Varying a nanobody against Paenibacillus YjcQ

The target is the YjcQ protein from Paenibacillus, or possibly one domain of it: MKIKKNEAIMYLILKYIEQEEDPEFRKIDVEKKDFHAALEKINEAGLATNITFSRGSLLHRIKVAFTNGSRLTQAGRYFITDFESRVD

The starting binder is a nanobody of 121 residues: DVQLVESGGGLVQPGGSLRLSCAASGFRFGVYTMGWFRQAPGKEREFIGTISPIIGNTWYAVSEKGRFTISRDNSKNTLYLQMNSLRPEDTAVYYCARSAFLSRGGDYDYWGQGTLVTVSS

Computed backbone of the complex, before any changes:
């Protein structure tokens, strides 16, 4: 496979943020767990700001992710540009 | 350069089946919503359906009534349209298209040249 699943989901999330639309797992048409994992990686890599998570105390599993007010960082814009410039 | 190239069109008898392919190049095919359209002579271009990039969920215009199936193979950068129970009114040039936005039902920014399907006795 030319694009890893988590990279594809991260890209789609960042494109929604770029368009000033809320990313949602239903809009991207992926499972919630994969959406949350990608969003967590975006946050860890500093690709967008104002991402917060609510987690369950037992397994630390993300229950809710908040992206309202999220904005791309320069790293996020670079991620998008780099991703779009590559051809599989 | 973004390119979409349809193939597999031709002459088929009523009741027959045909599988169209759309070869994509010049972009990251696996993250784009893709659509199929057709245009019969003298008519407006008609939406057939879309397919999401990651899970491959499909949405179809009501008019096709379950005769058409859209699929994709992201490892081959190829989009497919399986057409069954073909009728003379399915005669048209068929186009694949790439969504300009990463959502369903948005604008389409790149189109193939089309492949002609003729359904006739």
């Amino acid at each position: 496979m030319k694009i890893k699943k988590n990279e594809a989901i991260m890209y789609l999330i960042l494109k929604y943020i770029e368009q000033e639309e809320d990313p949602e797992f239903r809009k991207i048409d992926v499972e919630k767990k994969d959406f949350h994992a990608a969003l967590e990686k975006i946050n860890e890599a500093g690709l967008a700001t104002n991402i917060t998570f609510s987690r369950g105390s037992l397994l630390h599993r993300i229950k809710v992710a908040f992206t309202n007010g999220s904005r791309l960082t320069q790293a996020g814009r670079y991620f998008i540009t780099d991703f779009e410039s590559r051809v599989d | 350069d973004v390119q979409l190239v349809e193939s597999g069109g031709g002459l088929v008898q009523p009741g027959g089946s045909l599988r169209l392919s759309c070869a994509a190049s010049g972009f990251r095919f696996g993250v784009y919503t893709m659509g199929w359209f057709r245009q019969a002579p003298g008519k407006e271009r008609e939406f057939i359906g879309t397919i999401s990039p990651i899970i491959g969920n499909t949405w179809y215009a009501v008019s096709e009534k379950g005769r058409f199936t859209i699929s994709r193979d992201n490892s081959k950068n190829t989009l497919y349209l399986q057409m069954n129970s073909l009728r003379p009114e399915d005669t048209a040039v068929y186009y694949c298209a790439r969504s300009a936005f990463l959502s369903r039902g948005g604008d389409y920014d790149y189109w193939g040249q089309g492949t002609l399907v003729t359904v006739s006795s």

Residues are numbered sequentially along each chain, not by an antibody scheme. The site on YjcQ is mostly helical. It offers nonpolar and aromatic side chains such as Ala8, Ile9, Tyr11, Leu12 and Phe83, charged ones such as Lys5 and Lys15, and a loop carrying Asp29 and Val30. The nanobody meets it with all three binding loops, CDR1, CDR2 and CDR3.

Every structure and outcome here is computed, and nothing has been measured. Each trial is compared with the template, meaning the best design so far.

Trial 1 makes F101L in CDR3, where the binder's Phe101 only grazes the target's Gln19. The variant is far inferior by the score. It has no reliable predicted placement on the target, a loss that so light a contact does not explain.

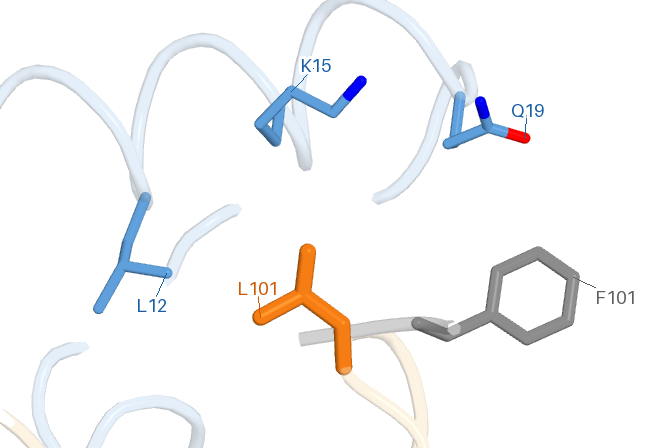
F101L is shown near target Leu12, Lys15 and Gln19, with the old side chain in gray, the new one in orange and target residues in blue. Here and below, any dashes link polar atoms that lie close in one sampled model; some don't hold up in repeat predictions, and the text doesn't count them.

Trial 2 tests V31M in CDR1, replacing a valine that rests against target Tyr11 and Phe83. By the score, the result is far inferior, and the modelled complex is uncertain. Methionine is also nonpolar, but it may be too long for the space beside these rings.

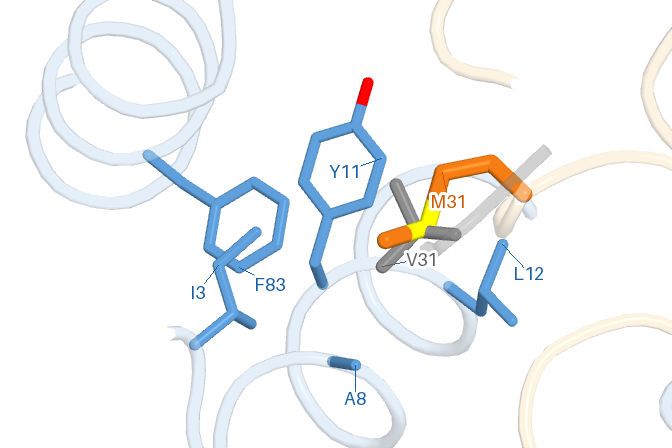
V31M is shown with target Ala8, Tyr11, Leu12 and Phe83.

Trial 3 moves to CDR2 with N57M. The binder's Asn57 touches target Asp29 and hydrogen bonds to it. This variant is inferior by the score, with no dependable pose. Methionine's side chain cannot donate that hydrogen bond, which may account for the drop.

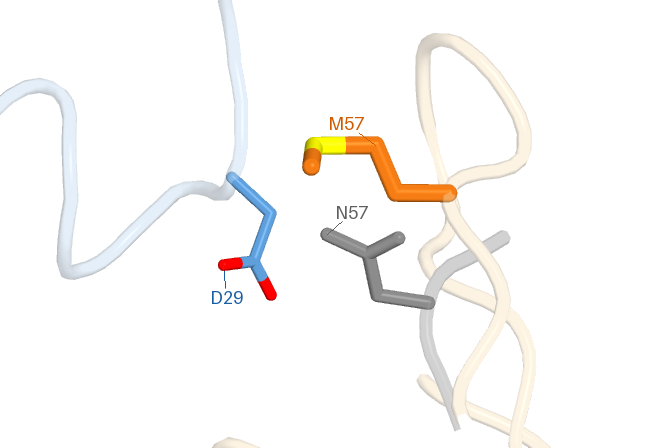
N57M is shown beside target Asp29.

Trial 4, I54W, changes a CDR2 isoleucine nestled among target Lys5, Ala8, Ile9, Leu12 and Val30. It comes out far inferior by the score, and the prediction no longer settles on a complex. Tryptophan's broad, rigid ring probably overfills this hollow.

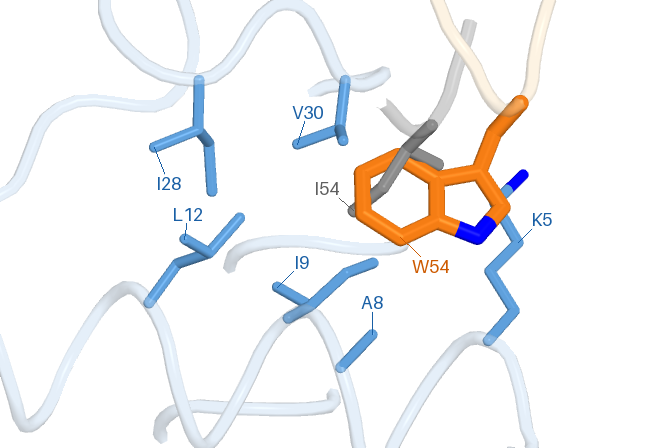
I54W is shown among target Lys5, Ala8, Ile9, Leu12 and Val30.

Trial 5 makes N57T, again replacing the asparagine that bonds to target Asp29. The score ranks it inferior, and its placement is unclear. Threonine can donate a hydrogen bond, so its branched shape or shorter reach may be the difficulty.

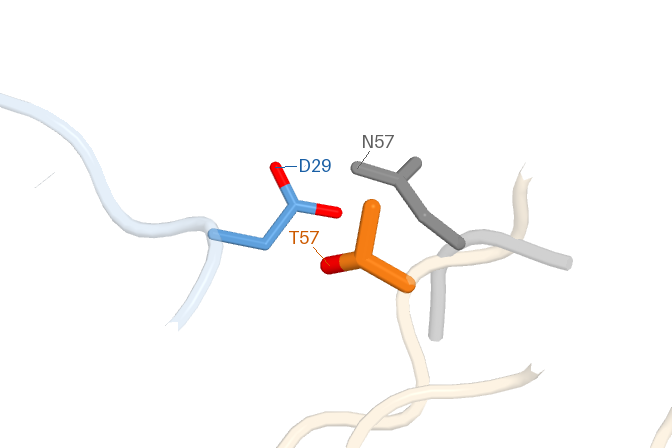
N57T is shown beside target Asp29.

Trial 6 combines I54E+I55K+L102W. In the binder, Ile54 fills the hollow by target Ala8 and Ile9, and Ile55 touches target Val30. Leu102 of CDR3 lies against target Lys15 and bonds through its backbone to target Tyr16. The combination is far inferior by the score and yields no trustworthy pose. Burying a charge or adding bulk could each be costly, but the blame cannot be divided.

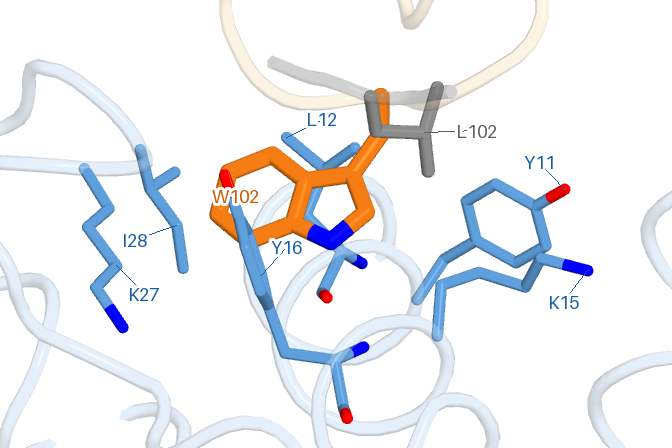
L102W, with the variant laid onto the template's pose, is shown near target Tyr11, Leu12, Lys15 and Tyr16.

Trial 7 makes R28L in CDR1. The arginine contacts target Ile3, Phe83, Arg86 and Asp88, with a hydrogen bond to the Phe83 backbone and a salt bridge to Asp88. The variant is superior by the score and becomes the template. Its Leu28 sits against target Phe83, Glu84 and Val87. Nonpolar packing may be worth more here than polar bonds, which must compete with water.

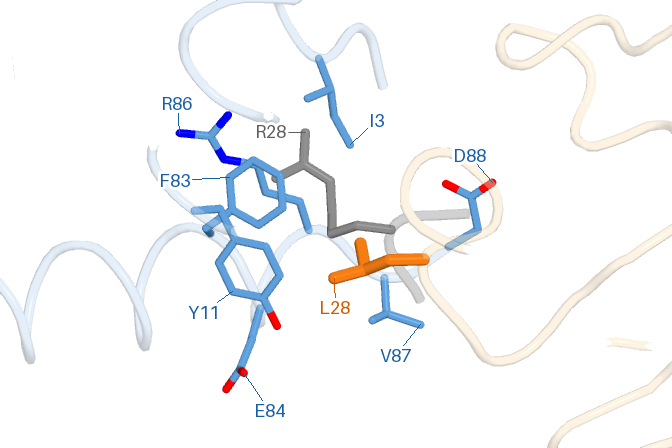
R28L is shown with target Ile3, Phe83, Glu84, Arg86, Val87 and Asp88.

Trial 8 tests N57S, at the asparagine that touches and bonds to target Asp29. By the score it is superior, so the mutation is carried forward. Ser57 keeps the hydrogen bond without the packing. Set beside methionine and threonine, this suggests that the position suits a small donor with no branch next to the backbone.

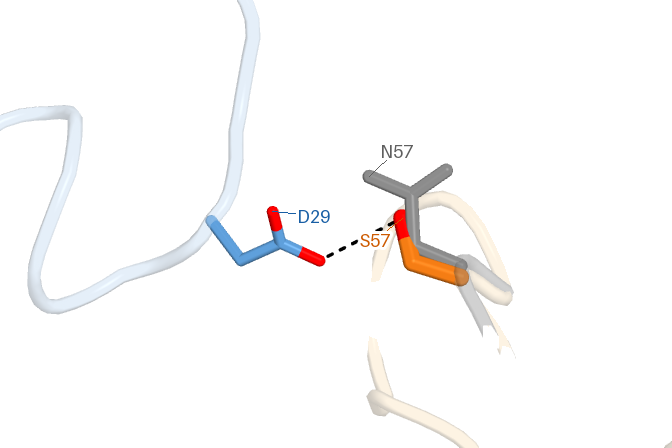
N57S is shown beside target Asp29.

Trial 9 makes I55D in CDR2, where the isoleucine now leans on target Asp29. The outcome is far inferior by the score, with no clear docking arrangement. Repulsion between the aspartates is a possible cause, at least in this template.

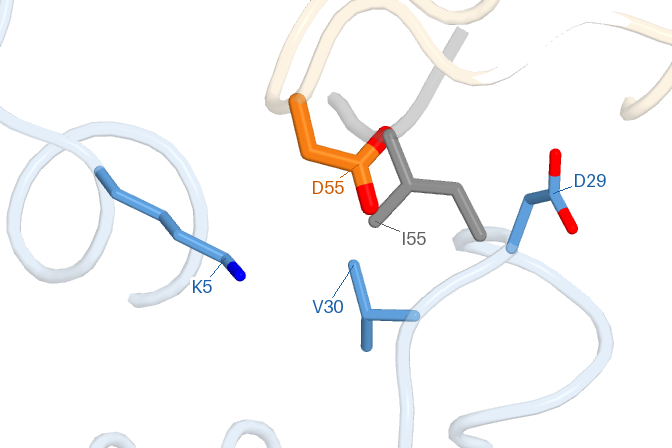
I55D is shown with target Lys5, Asp29 and Val30.

Trial 10 applies F101L to the current template, whose Phe101 lies against target Tyr11, Leu12 and Lys15. This time the mutation is superior by the score, and it is kept. Leu101 retains the contacts with Tyr11 and Lys15. Elsewhere, binder Leu28 reaches target Ile3 and Arg86, and binder Val31 reaches target Ala8. Binder Ile54 parts from target Leu12, and binder Arg104 loses a hydrogen bond to the backbone of target Arg26. The smaller side chain may let the nanobody settle differently. Only R28L and N57S separate this trial from the first, so a mutation's effect can reverse with its background.

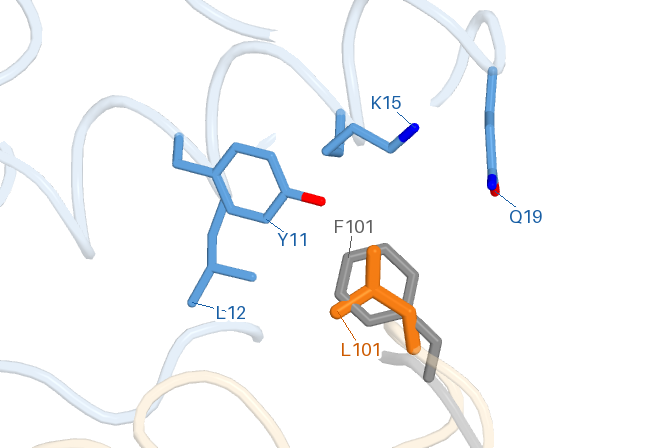
F101L is shown with target Tyr11, Leu12, Lys15 and Gln19.

Trial 11 combines G30I+I55D+S99A. Neither Gly30 in CDR1 nor Ser99 in CDR3 touches the target consistently, while binder Ile55 rests on target Asp29 and Val30. The set proves superior by the score, and all three mutations join the template. Ile30 meets target Ile3 and Ala8, and Ala99 still makes no lasting contact. Asp55 forms a salt bridge with target Lys5 and touches Val30, though it lies near the target's like-charged Asp34. Binder Pro53 gains contact with target Leu12. Binder Ser52 and Ser57 lose their hydrogen bonds to target Asp29, which Ser57 now simply rests against. Since I55D alone fared badly in an earlier template, the new Ile30 packing may be helping, but no mutation can be singled out.

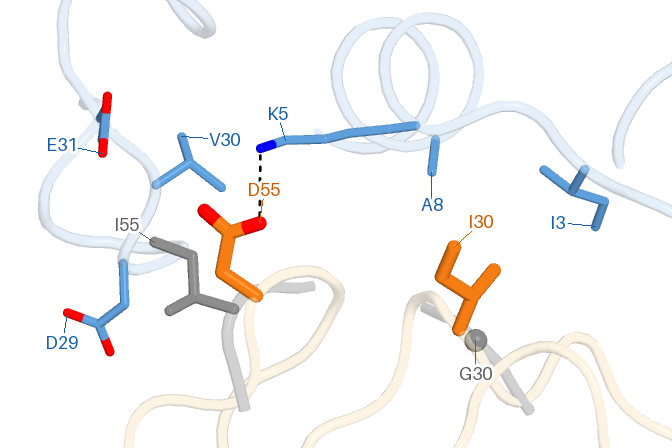
I55D and G30I are shown with target Ile3, Lys5, Ala8, Asp29 and Val30.

Trial 12, L28R, puts arginine back where leucine touches target Ile3, Phe83, Glu84, Arg86 and Val87. The reversal is inferior by the score. Arg28 hydrogen bonds to the backbones of target Glu84 and Arg86 but gives up Val87. Target Leu12 trades binder Pro53 for Ile54, and binder Leu102 loses touch with target Gln19. As in trial 7, this patch seems to prefer nonpolar packing to extra polar bonds.

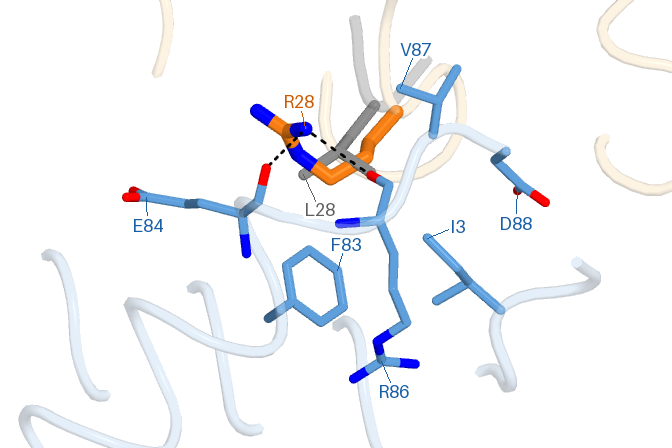
L28R is shown with target Ile3, Phe83, Glu84, Arg86 and Val87.

Trial 13 makes D55P, replacing the aspartate that pairs with target Lys5, touches Val30 and sits near Asp34. The score places it far inferior, and no convincing complex emerges. Proline cannot form the salt bridge, and its constrained backbone may distort CDR2.

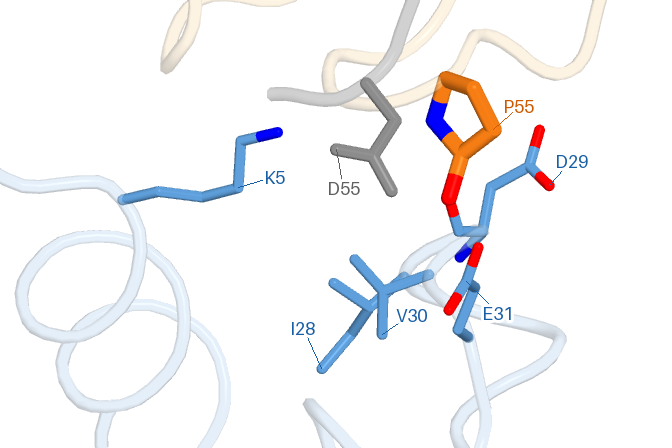
D55P is shown with target Lys5, Asp29, Val30 and Glu31.

Trial 14 tests I54R, at the isoleucine surrounded by target Lys5, Ala8, Ile9 and Val30. This variant is far inferior by the score and cannot be placed with confidence. A long, positive side chain probably fits poorly in a largely nonpolar hollow edged by a lysine.

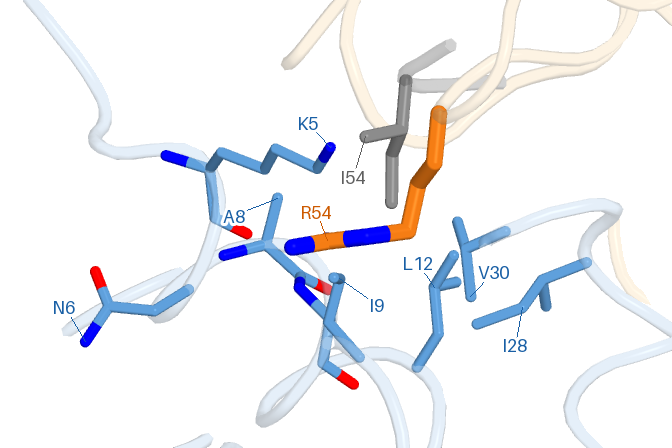
I54R, laid onto the template's pose, is shown among target Lys5, Ala8, Ile9 and Val30.

Trial 15 makes S52N in CDR2, where the serine lies against target Asp29. By the score it is far inferior, leaving the pose in doubt. There may be too little room beside the target's loop for even a modestly larger residue.

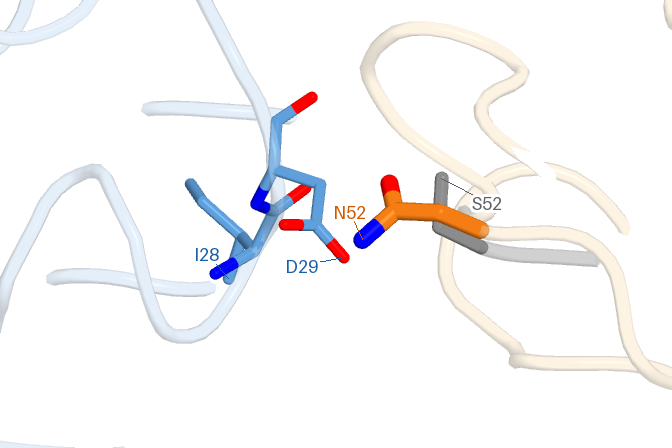
S52N, laid onto the template's pose, is shown with target Ile28 and Asp29.

Trial 16, L102Y, changes the CDR3 leucine that contacts target Lys15, Tyr16 and Gln19. The result is far inferior by the score, without a well-defined complex. Tyrosine's ring is probably too bulky for this spot on the helix.

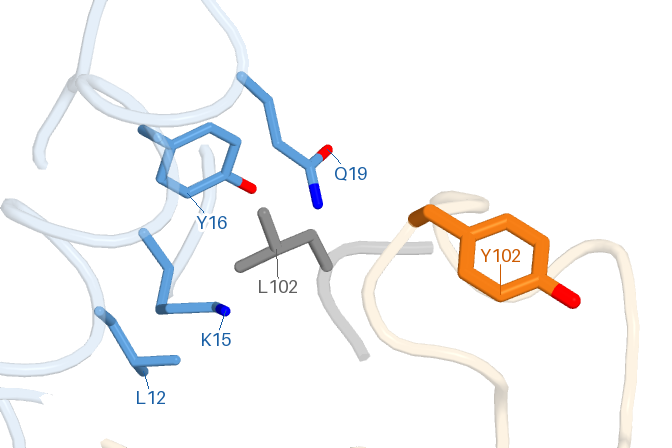
L102Y, laid onto the template's pose, is shown with target Leu12, Lys15, Tyr16 and Gln19.

The best design overall comes from trial 11 and carries R28L+G30I+I55D+N57S+S99A+F101L. It is far superior to the start by the score, and its interface is predicted with confidence.

Its sequence is: DVQLVESGGGLVQPGGSLRLSCAASGFLFIVYTMGWFRQAPGKEREFIGTISPIDGSTWYAVSEKGRFTISRDNSKNTLYLQMNSLRPEDTAVYYCARAALLSRGGDYDYWGQGTLVTVSS

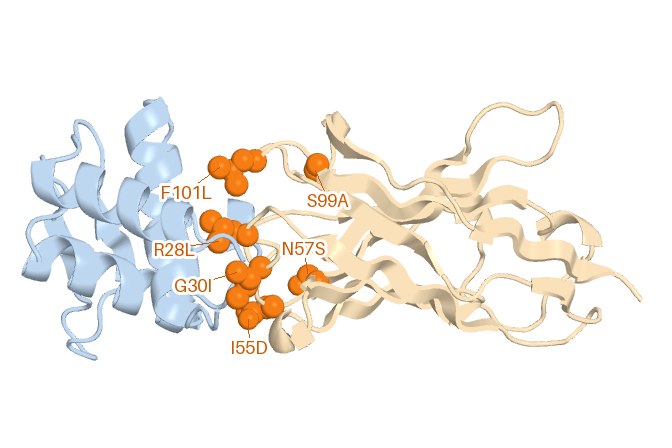
The final complex is shown with the target in pale blue, the binder in pale orange and the side chains that differ from the start as orange spheres.

Against this target, the predictions favor a binder whose interface rests on medium-sized aliphatic side chains. In CDR1, Leu28 covers the target's Phe83 and Val87, Ile30 meets its Ile3 and Ala8, and Val31 fits beside its Tyr11. Ile54 of CDR2 fills the hollow at target Ala8, Ile9 and Val30. In CDR3, Leu101 and Leu102 lie around target Lys15, with Arg104 resting on target Lys27. Facing target Asp29, the predictions favor small polar residues, with serine at binder positions 52 and 57.

Two choices depend on context: the binder's Leu101 is favored only once Leu28 and Ser57 are present, and its Asp55, paired with target Lys5, only in the company of other mutations. In the binder, the predictions argue against larger side chains at 31, 52 and 102, bulk or charge at 54, methionine or threonine at 57, proline at 55 and arginine at 28.